# Shaping a nanobody against a phage tail fiber protein

The starting design is a nanobody modelled against a tail fiber protein from Drexlerviridae, lying across the target's strands with CDR3 reaching a helix.

Target: MRKLTRDEERFKSCLKKSKSKTIHLSTNGSQLFWYFKDVDQTGWHPETITDLIRDDLIQIRLMVGGGAGVAYYQGITWSK

Starting nanobody: EVQLVESGGGLVQAGGSLRLSCVASGITIENALMAWYRQPPGNERDWVATIGGSVTLYADSVKGRFTVSRDNAKNTLYLQMNSLEPEDTATYYCWDFLRNIWGQGTLVTVSS

Predicted structure:
């Protein structure tokens, strides 16, 4: 398993705390962020999440572009 | 194999309009979370717009001027760019969030 970046370590920690195991997409007007609604932490750039998926460090059950104009990934688990 | 191919870039006068296309192959984009990014000369790649299902999001710098859309029958993502400004000069890329796949880019040059 490759060395995690500081942001990736923070994501792993927040995922452990999250009950929903769900991240939501948001913007501050200039950038996109994924964040857990049930964990009080700043979010992550999209590339952080896509790198974790690419390297098989997380698995996602998937639900994208929900009917209420909300984009989210759910059922997230950390790979061993 | 999944590929994204951008087209429609070119030279345009300030105040003009241009429509970019991103043709996808190897995947169906109908419900995919997709984005447009741009890289101005000598600068980092910046987020422009996102579409996924019924969600559309825009960077503040393009809101009201740019519209992201898709045509499911053609498996094509579009970026309609109106009221173009010289600051919009960049190579524009489409991106598939889940698969982390980028297109090759299409250059847009906006002259004053």
């Amino acid at each position: 398993m490759r060395k995690l970046t500081r942001d990736e370590e923070r994501f792993k920690s927040c995922l452990k705390k999250s009950k929903s195991k769900t991240i939501h997409l948001s913007t501050n007007g200039s950038q996109l962020f994924w964040y857990f609604k049930d964990v009080d932490q700043t979010g992550w750039h999209p590339e952080t999440i896509t790198d974790l998926i690419r390297d098989d460090l997380i698995q996602i059950r998937l639900m994208v572009g929900g009917g209420a104009g909300v984009a989210y990934y759910q059922g997230i688990t950390w790979s061993k | 194999e999944v590929q994204l191919v951008e087209s429609g870039g070119g030279l345009v006068q300030a105040g003009g309009s241009l429509r970019l296309s991103c043709v996808a192959s190897g995947i169906t984009i109908e419900n995919a979370l997709m984005a447009w990014y741009r890289q101005p000369p000598g600068n980092e790649r910046d987020w422009v717009a996102t579409i996924g299902g019924s969600v559309t999001l825009y960077a503040d710098s393009v809101k009201g001027r740019f519209t992201v859309s898709r045509d499911n029958a053609k498996n094509t993502l579009y970026l309609q760019m109106n009221s173009l400004e010289p600051e919009d000069t960049a190579t524009y890329y489409c991106w598939d969030f889940l698969r982390n796949i980028w297109g090759q880019g299409t250059l847009v040059t906006v002259s004053s």

Numbering is sequential along each chain, not an antibody scheme. The binder's L33 and L57 meet target L25, while framework W47 and D60 hold the target's T27–L32 stretch. Binder W95, F97 and N100 sit against the helix bearing target P46 and T50.

All structures and outcomes here are model predictions, untested by experiment. Each trial mutates the incumbent, the best design so far.

## 1. What do A to E at position 32 and G to F at position 52 do?

Predicted affinity is higher, and this becomes the incumbent. In CDR2, G52 only grazes target G65, whereas F52 lies against M63, V64, G65, A71 and Y73. E32, in CDR1, merely brushes target M63. Burying the new ring is the likelier cause, though the mutations are not separated.

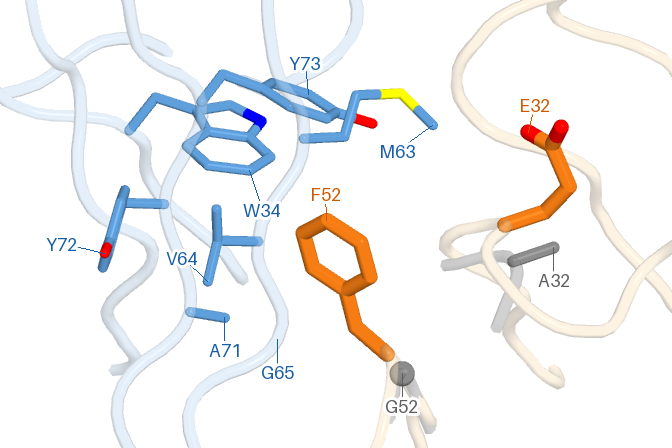
G to F at 52 and A to E at 32, with old side chains gray, new ones orange and target residues, including M63, A71 and Y73, blue. Dashes in these pictures mark polar contacts in a single prediction; some don't hold up in repeat predictions, and the text doesn't count them.

## 2. How do G to T at position 53 and F to A at position 97 fare?

The pair ranks worse and is dropped. T53 hydrogen-bonds to the backbone of target G65. In CDR3, A97 makes a backbone hydrogen bond to target T50 but gives up the ring's packing with W34, P46, I49, T50 and Y73. The new bonds probably cannot repay that loss.

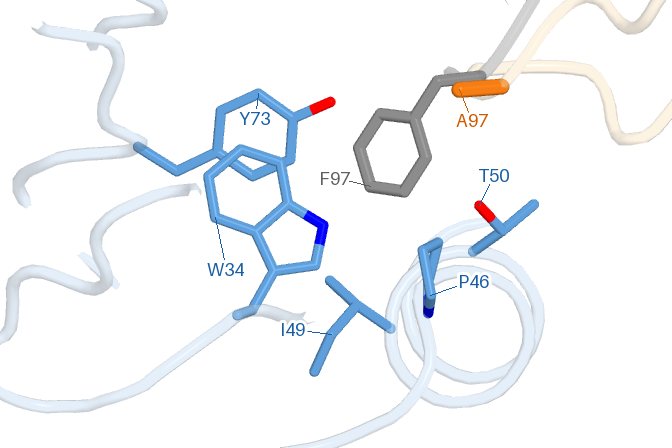
F to A at 97, with target W34, P46, I49, T50 and Y73.

## 3. What about F to L at position 97?

Predicted affinity is lower, so F97 stays. Leucine keeps target P46 and makes a backbone hydrogen bond to T50, but loses W34, I49 and Y73. Hydrophobicity alone seems insufficient without the ring's broad, flat face.

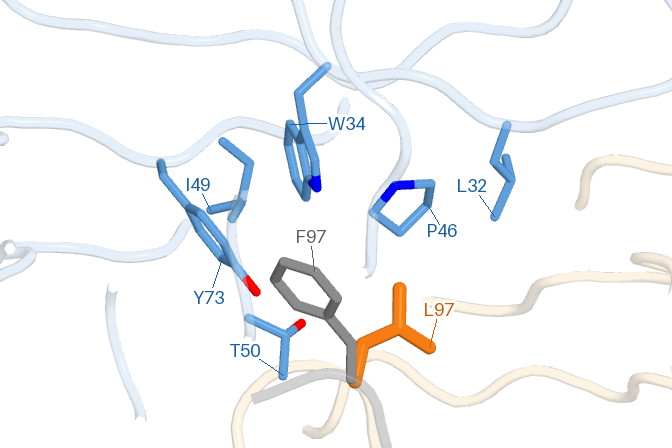
F to L at 97, with target W34, P46, I49 and Y73.

## 4. Does E to G at position 30 matter?

It ranks better and is carried forward. Neither residue at this CDR1 position holds a steady target contact. Elsewhere, binder F52 trades target V64 for Y72, and binder L98 trades M63 for Y73. Glycine may let the loops settle differently, but the contacts offer no direct explanation.

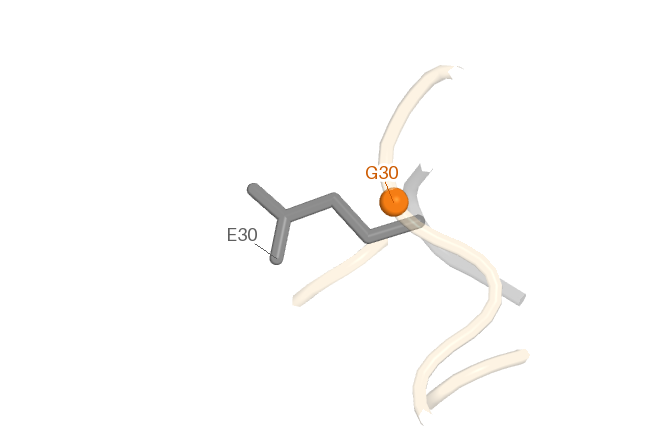
E to G at 30, with no target residue near enough to draw.

## 5. What follows from F to L at position 52 and F to Y at position 97?

The incumbent stays, as this variant ranks worse. F52 touches target W34, L62, A71, Y72 and Y73, of which L52 retains only A71. Y97 hydrogen-bonds to target W34 and the P46 backbone but loses I49. Either mutation could be responsible.

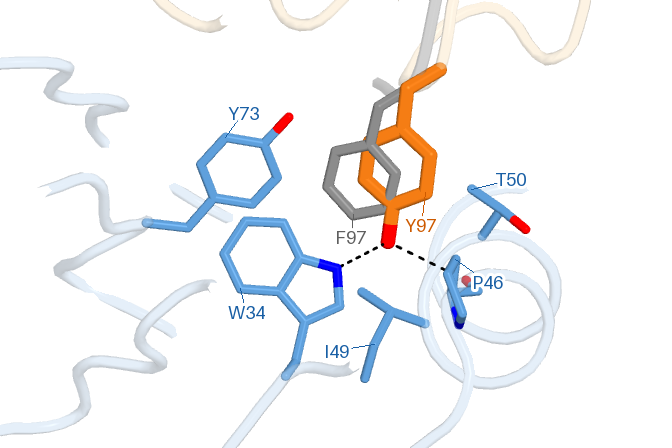
F to Y at 97, with target W34, P46, I49, T50 and Y73.

## 6. And F to A at position 52 with L to V at position 98?

Predicted affinity is lower, and neither is kept. A52 scarcely reaches target A71, while V98 in CDR3 preserves leucine's contact with target Y73. Vacating the ring's hydrophobic site is the more plausible cost.

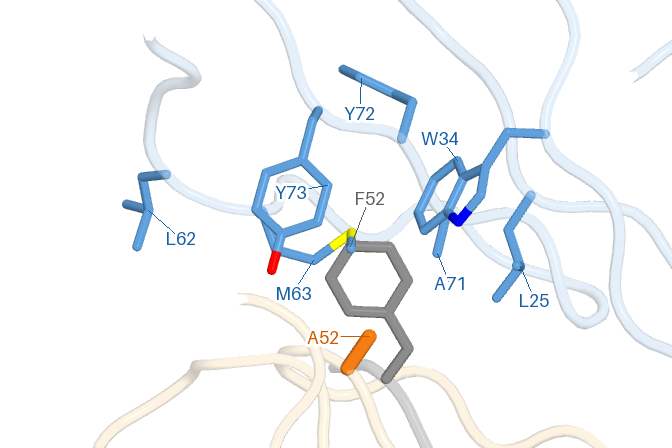
F to A at 52, with target W34, L62, A71, Y72 and Y73.

## 7. Where do F to P at position 52 and S to Y at position 54 lead?

This design ranks far worse and is discarded. P52 keeps only target A71. S54 skims target G69, but Y54 finds no lasting partner. Lost ring packing may be compounded by proline restricting the CDR2 backbone.

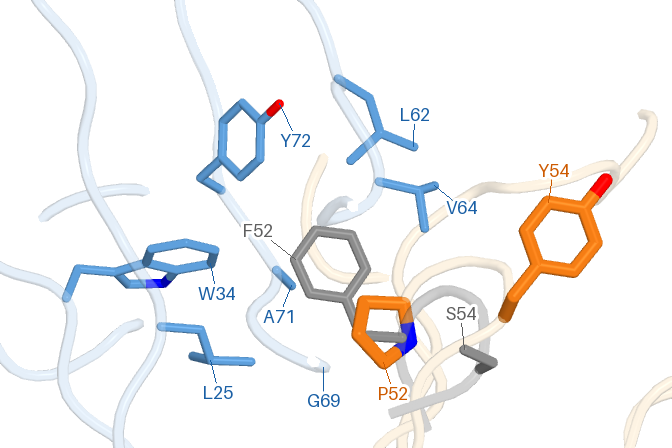
F to P at 52 and S to Y at 54, with target W34, G69, A71 and Y72.

## 8. What happens with F to M at position 97 and L to F at position 98?

The result ranks worse, leaving the incumbent in place. M97 touches target L32 and P46 and makes a backbone hydrogen bond to T50, but loses W34, I49 and Y73. F98 leaves target Y73 for I53 and M63. A ring next door apparently cannot stand in for F97.

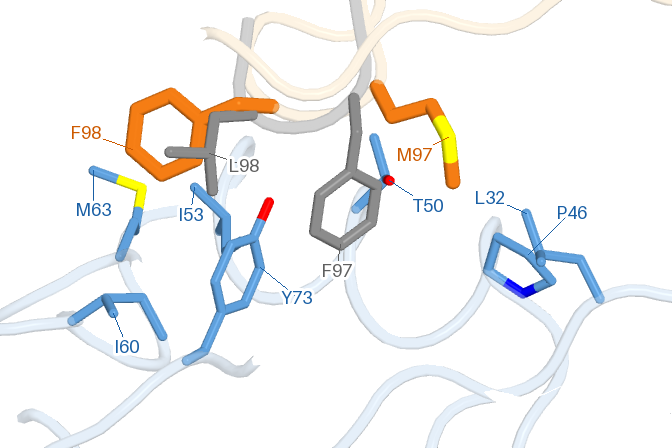
F to M at 97 and L to F at 98, with target L32, P46, I53, M63 and Y73.

## 9. What does F to Y at position 97 do alone?

Predicted affinity is far lower, so it is rejected. Tyrosine again hydrogen-bonds to target W34 and the P46 backbone while losing I49, and binder N100 loses target T50. Burying a hydroxyl may cost more than those bonds return. The contacts do not explain why the drop exceeds that in trial 5.

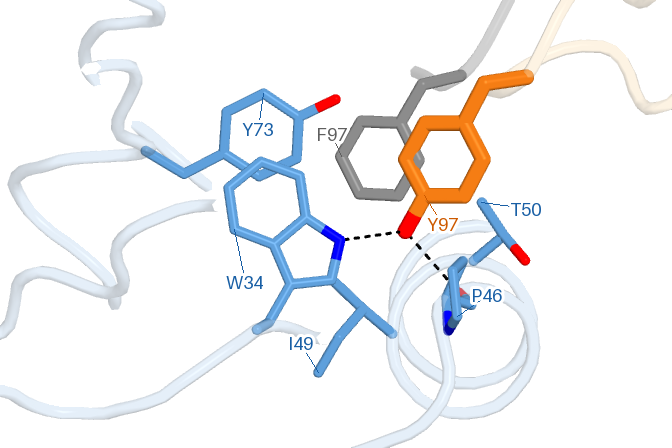
F to Y at 97, with target W34, P46, I49, T50 and Y73.

## 10. How about F to M at position 52 and F to K at position 97?

The variant ranks far worse and is set aside. It has no reliable modelled placement, so its contacts cannot be read. Removing both rings and bringing a charge to a hydrophobic site could plausibly undo the interface.

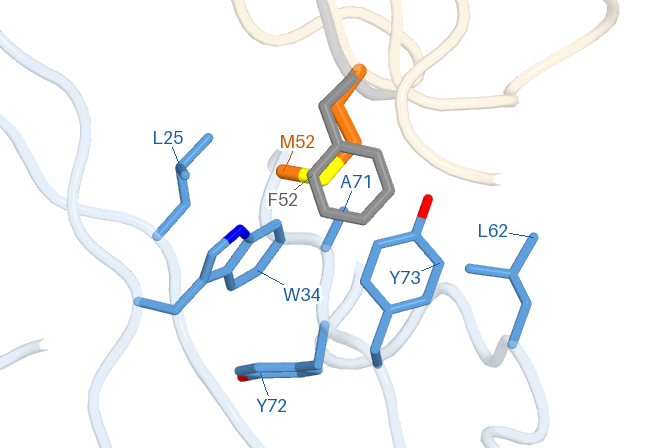
F to M at 52, laid onto the incumbent's pose, with target W34, A71, Y72 and Y73.

## 11. What comes of F to S at position 52 and V to I at position 55?

Predicted affinity is far lower, and the incumbent stands. I55 adds target G66 to valine's contacts with G69 and V70, but S52 only grazes A71. Small, polar serine probably leaves the hydrophobic site uncovered.

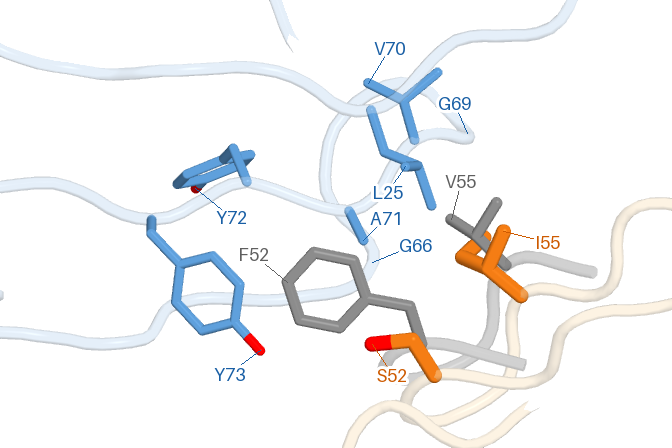
F to S at 52 and V to I at 55, with target G66, G69, V70, A71 and Y73.

## 12. What do S to G at position 54 and L to M at position 98 bring?

Together they rank better, making a new incumbent. G54 lightly touches target G66 and G67 as well as G69. M98 keeps target Y73 and adds I53 and I60. Glycine may allow a closer approach and flexible methionine a longer reach, but neither can take sole credit.

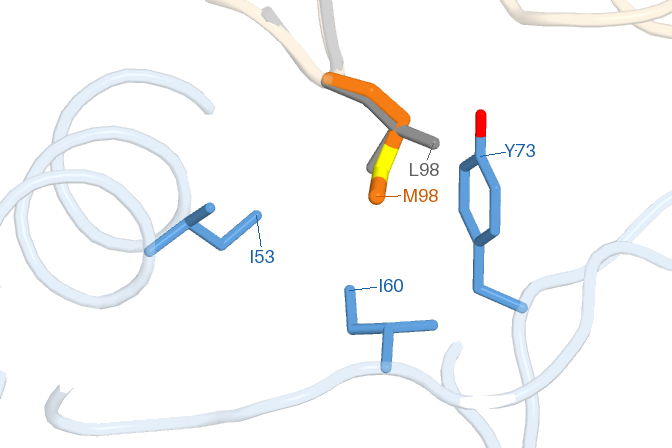
L to M at 98, with target I53, I60 and Y73.

## 13. What is the effect of G to T at position 54?

Predicted affinity is lower, so G54 remains. Threonine loses the light contacts with target G66, G67 and G69. Its branched side chain may keep CDR2 from nestling against this glycine-rich stretch.

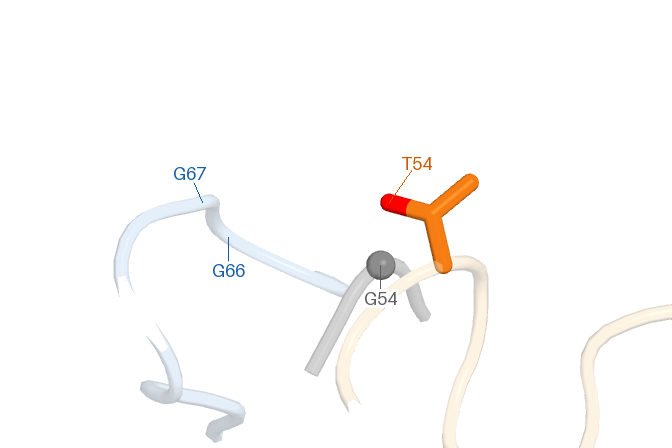
G to T at 54, with target G66 and G67.

## 14. How does L to Y at position 57 compare?

It ranks better and joins the incumbent. Both CDR2 side chains rest against target L25, but binder G54 now makes a backbone-to-backbone hydrogen bond with target G69, and binder F97 regains target P46. The ring may help by seating the loops more favorably.

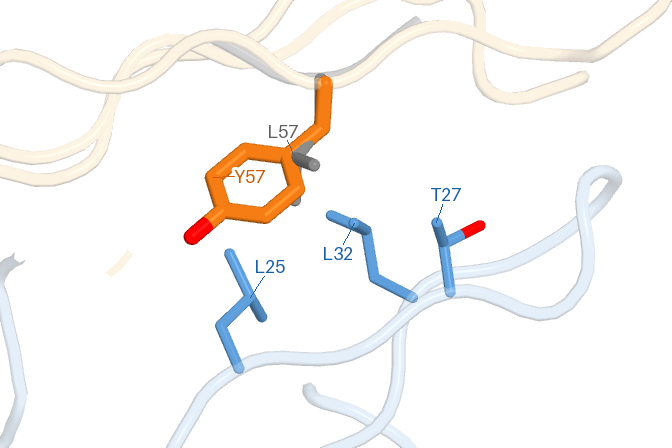
L to Y at 57, with target L25, T27 and L32.

## 15. What about L to Y at position 33 and A to L at position 59?

The pair ranks far worse and is not retained. In the incumbent, L33 meets target L25 and W34, and A59 just brushes target G29. The variant cannot be placed with confidence. Either larger side chain might crowd the interface.

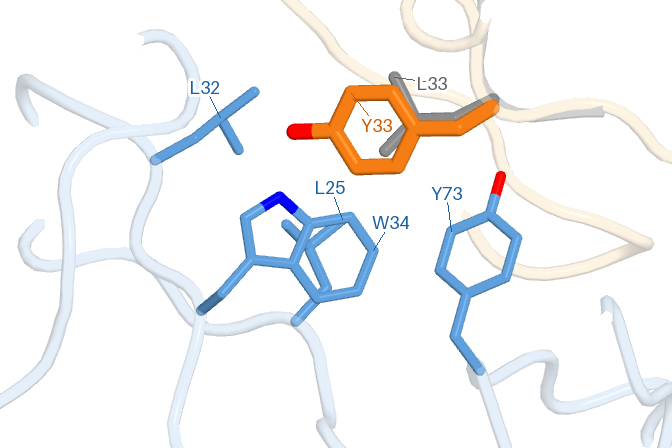
L to Y at 33, laid onto the incumbent's pose, with target L25, L32, W34 and Y73.

## 16. What does F to W at position 52 change?

Predicted affinity is far lower, so F52 stays. Tryptophan keeps target L25, W34, A71, Y72 and Y73 and adds M63. However, binder L33 loses target L25, binder T50 loses target L32, and binder F97 loses target P46. The larger ring seems to disturb its neighbors' fit.

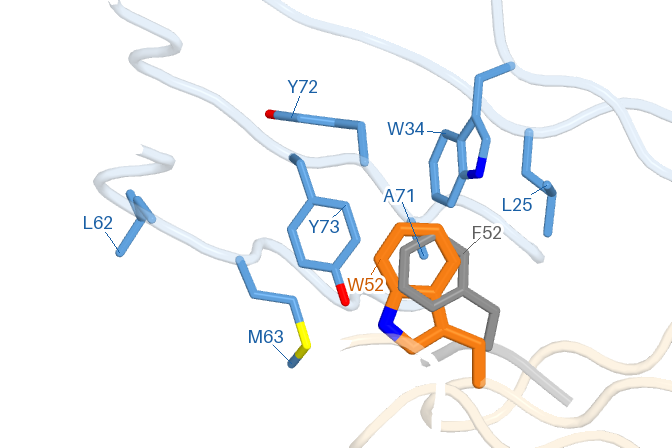
F to W at 52, with target L25, W34, M63, A71, Y72 and Y73.

## The resulting design

The best design comes from trial 14 and carries G30, E32, F52, G54, Y57 and M98. It ranks far better than the start, with a confidently predicted interface.

Final nanobody: EVQLVESGGGLVQAGGSLRLSCVASGITIGNELMAWYRQPPGNERDWVATIFGGVTYYADSVKGRFTVSRDNAKNTLYLQMNSLEPEDTATYYCWDFMRNIWGQGTLVTVSS

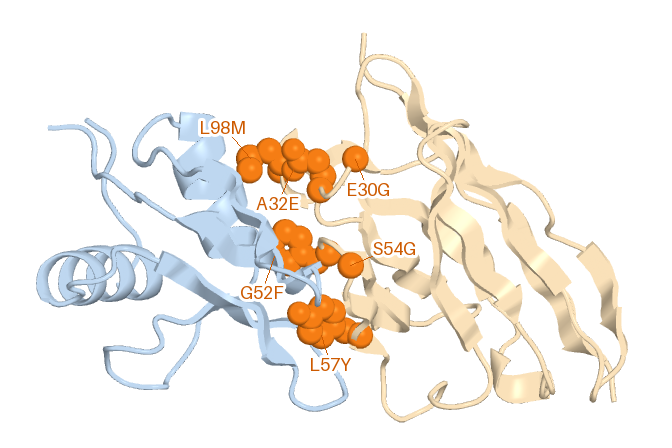
The final complex, with the target pale blue, the binder pale orange and side chains that differ from the start as orange spheres.

## What this target wants

The predictions favor phenylalanines at binder positions 52 and 97, both touching target W34 and Y73. F52 also covers strand residues L25, A71 and Y72, while F97 reaches helix residues P46, I49 and T50.

Around them, the models favor glycine at 54 beside the target's glycine-rich stretch, tyrosine at 57 against target L25 and, less directly, glycine at 30. Methionine at 98 suits target I60 and Y73, though it is never tried alone. Binder L33, W47, V55, D60, W95 and N100 supply contacts that persist from the start.

The predictions argue against shrinking either ring, enlarging F52, adding a hydroxyl to F97, putting a branched or bulky residue at 54, or enlarging 33 and 59 together. Extra contacts or hydrogen bonds do not guarantee higher predicted affinity when existing packing is lost.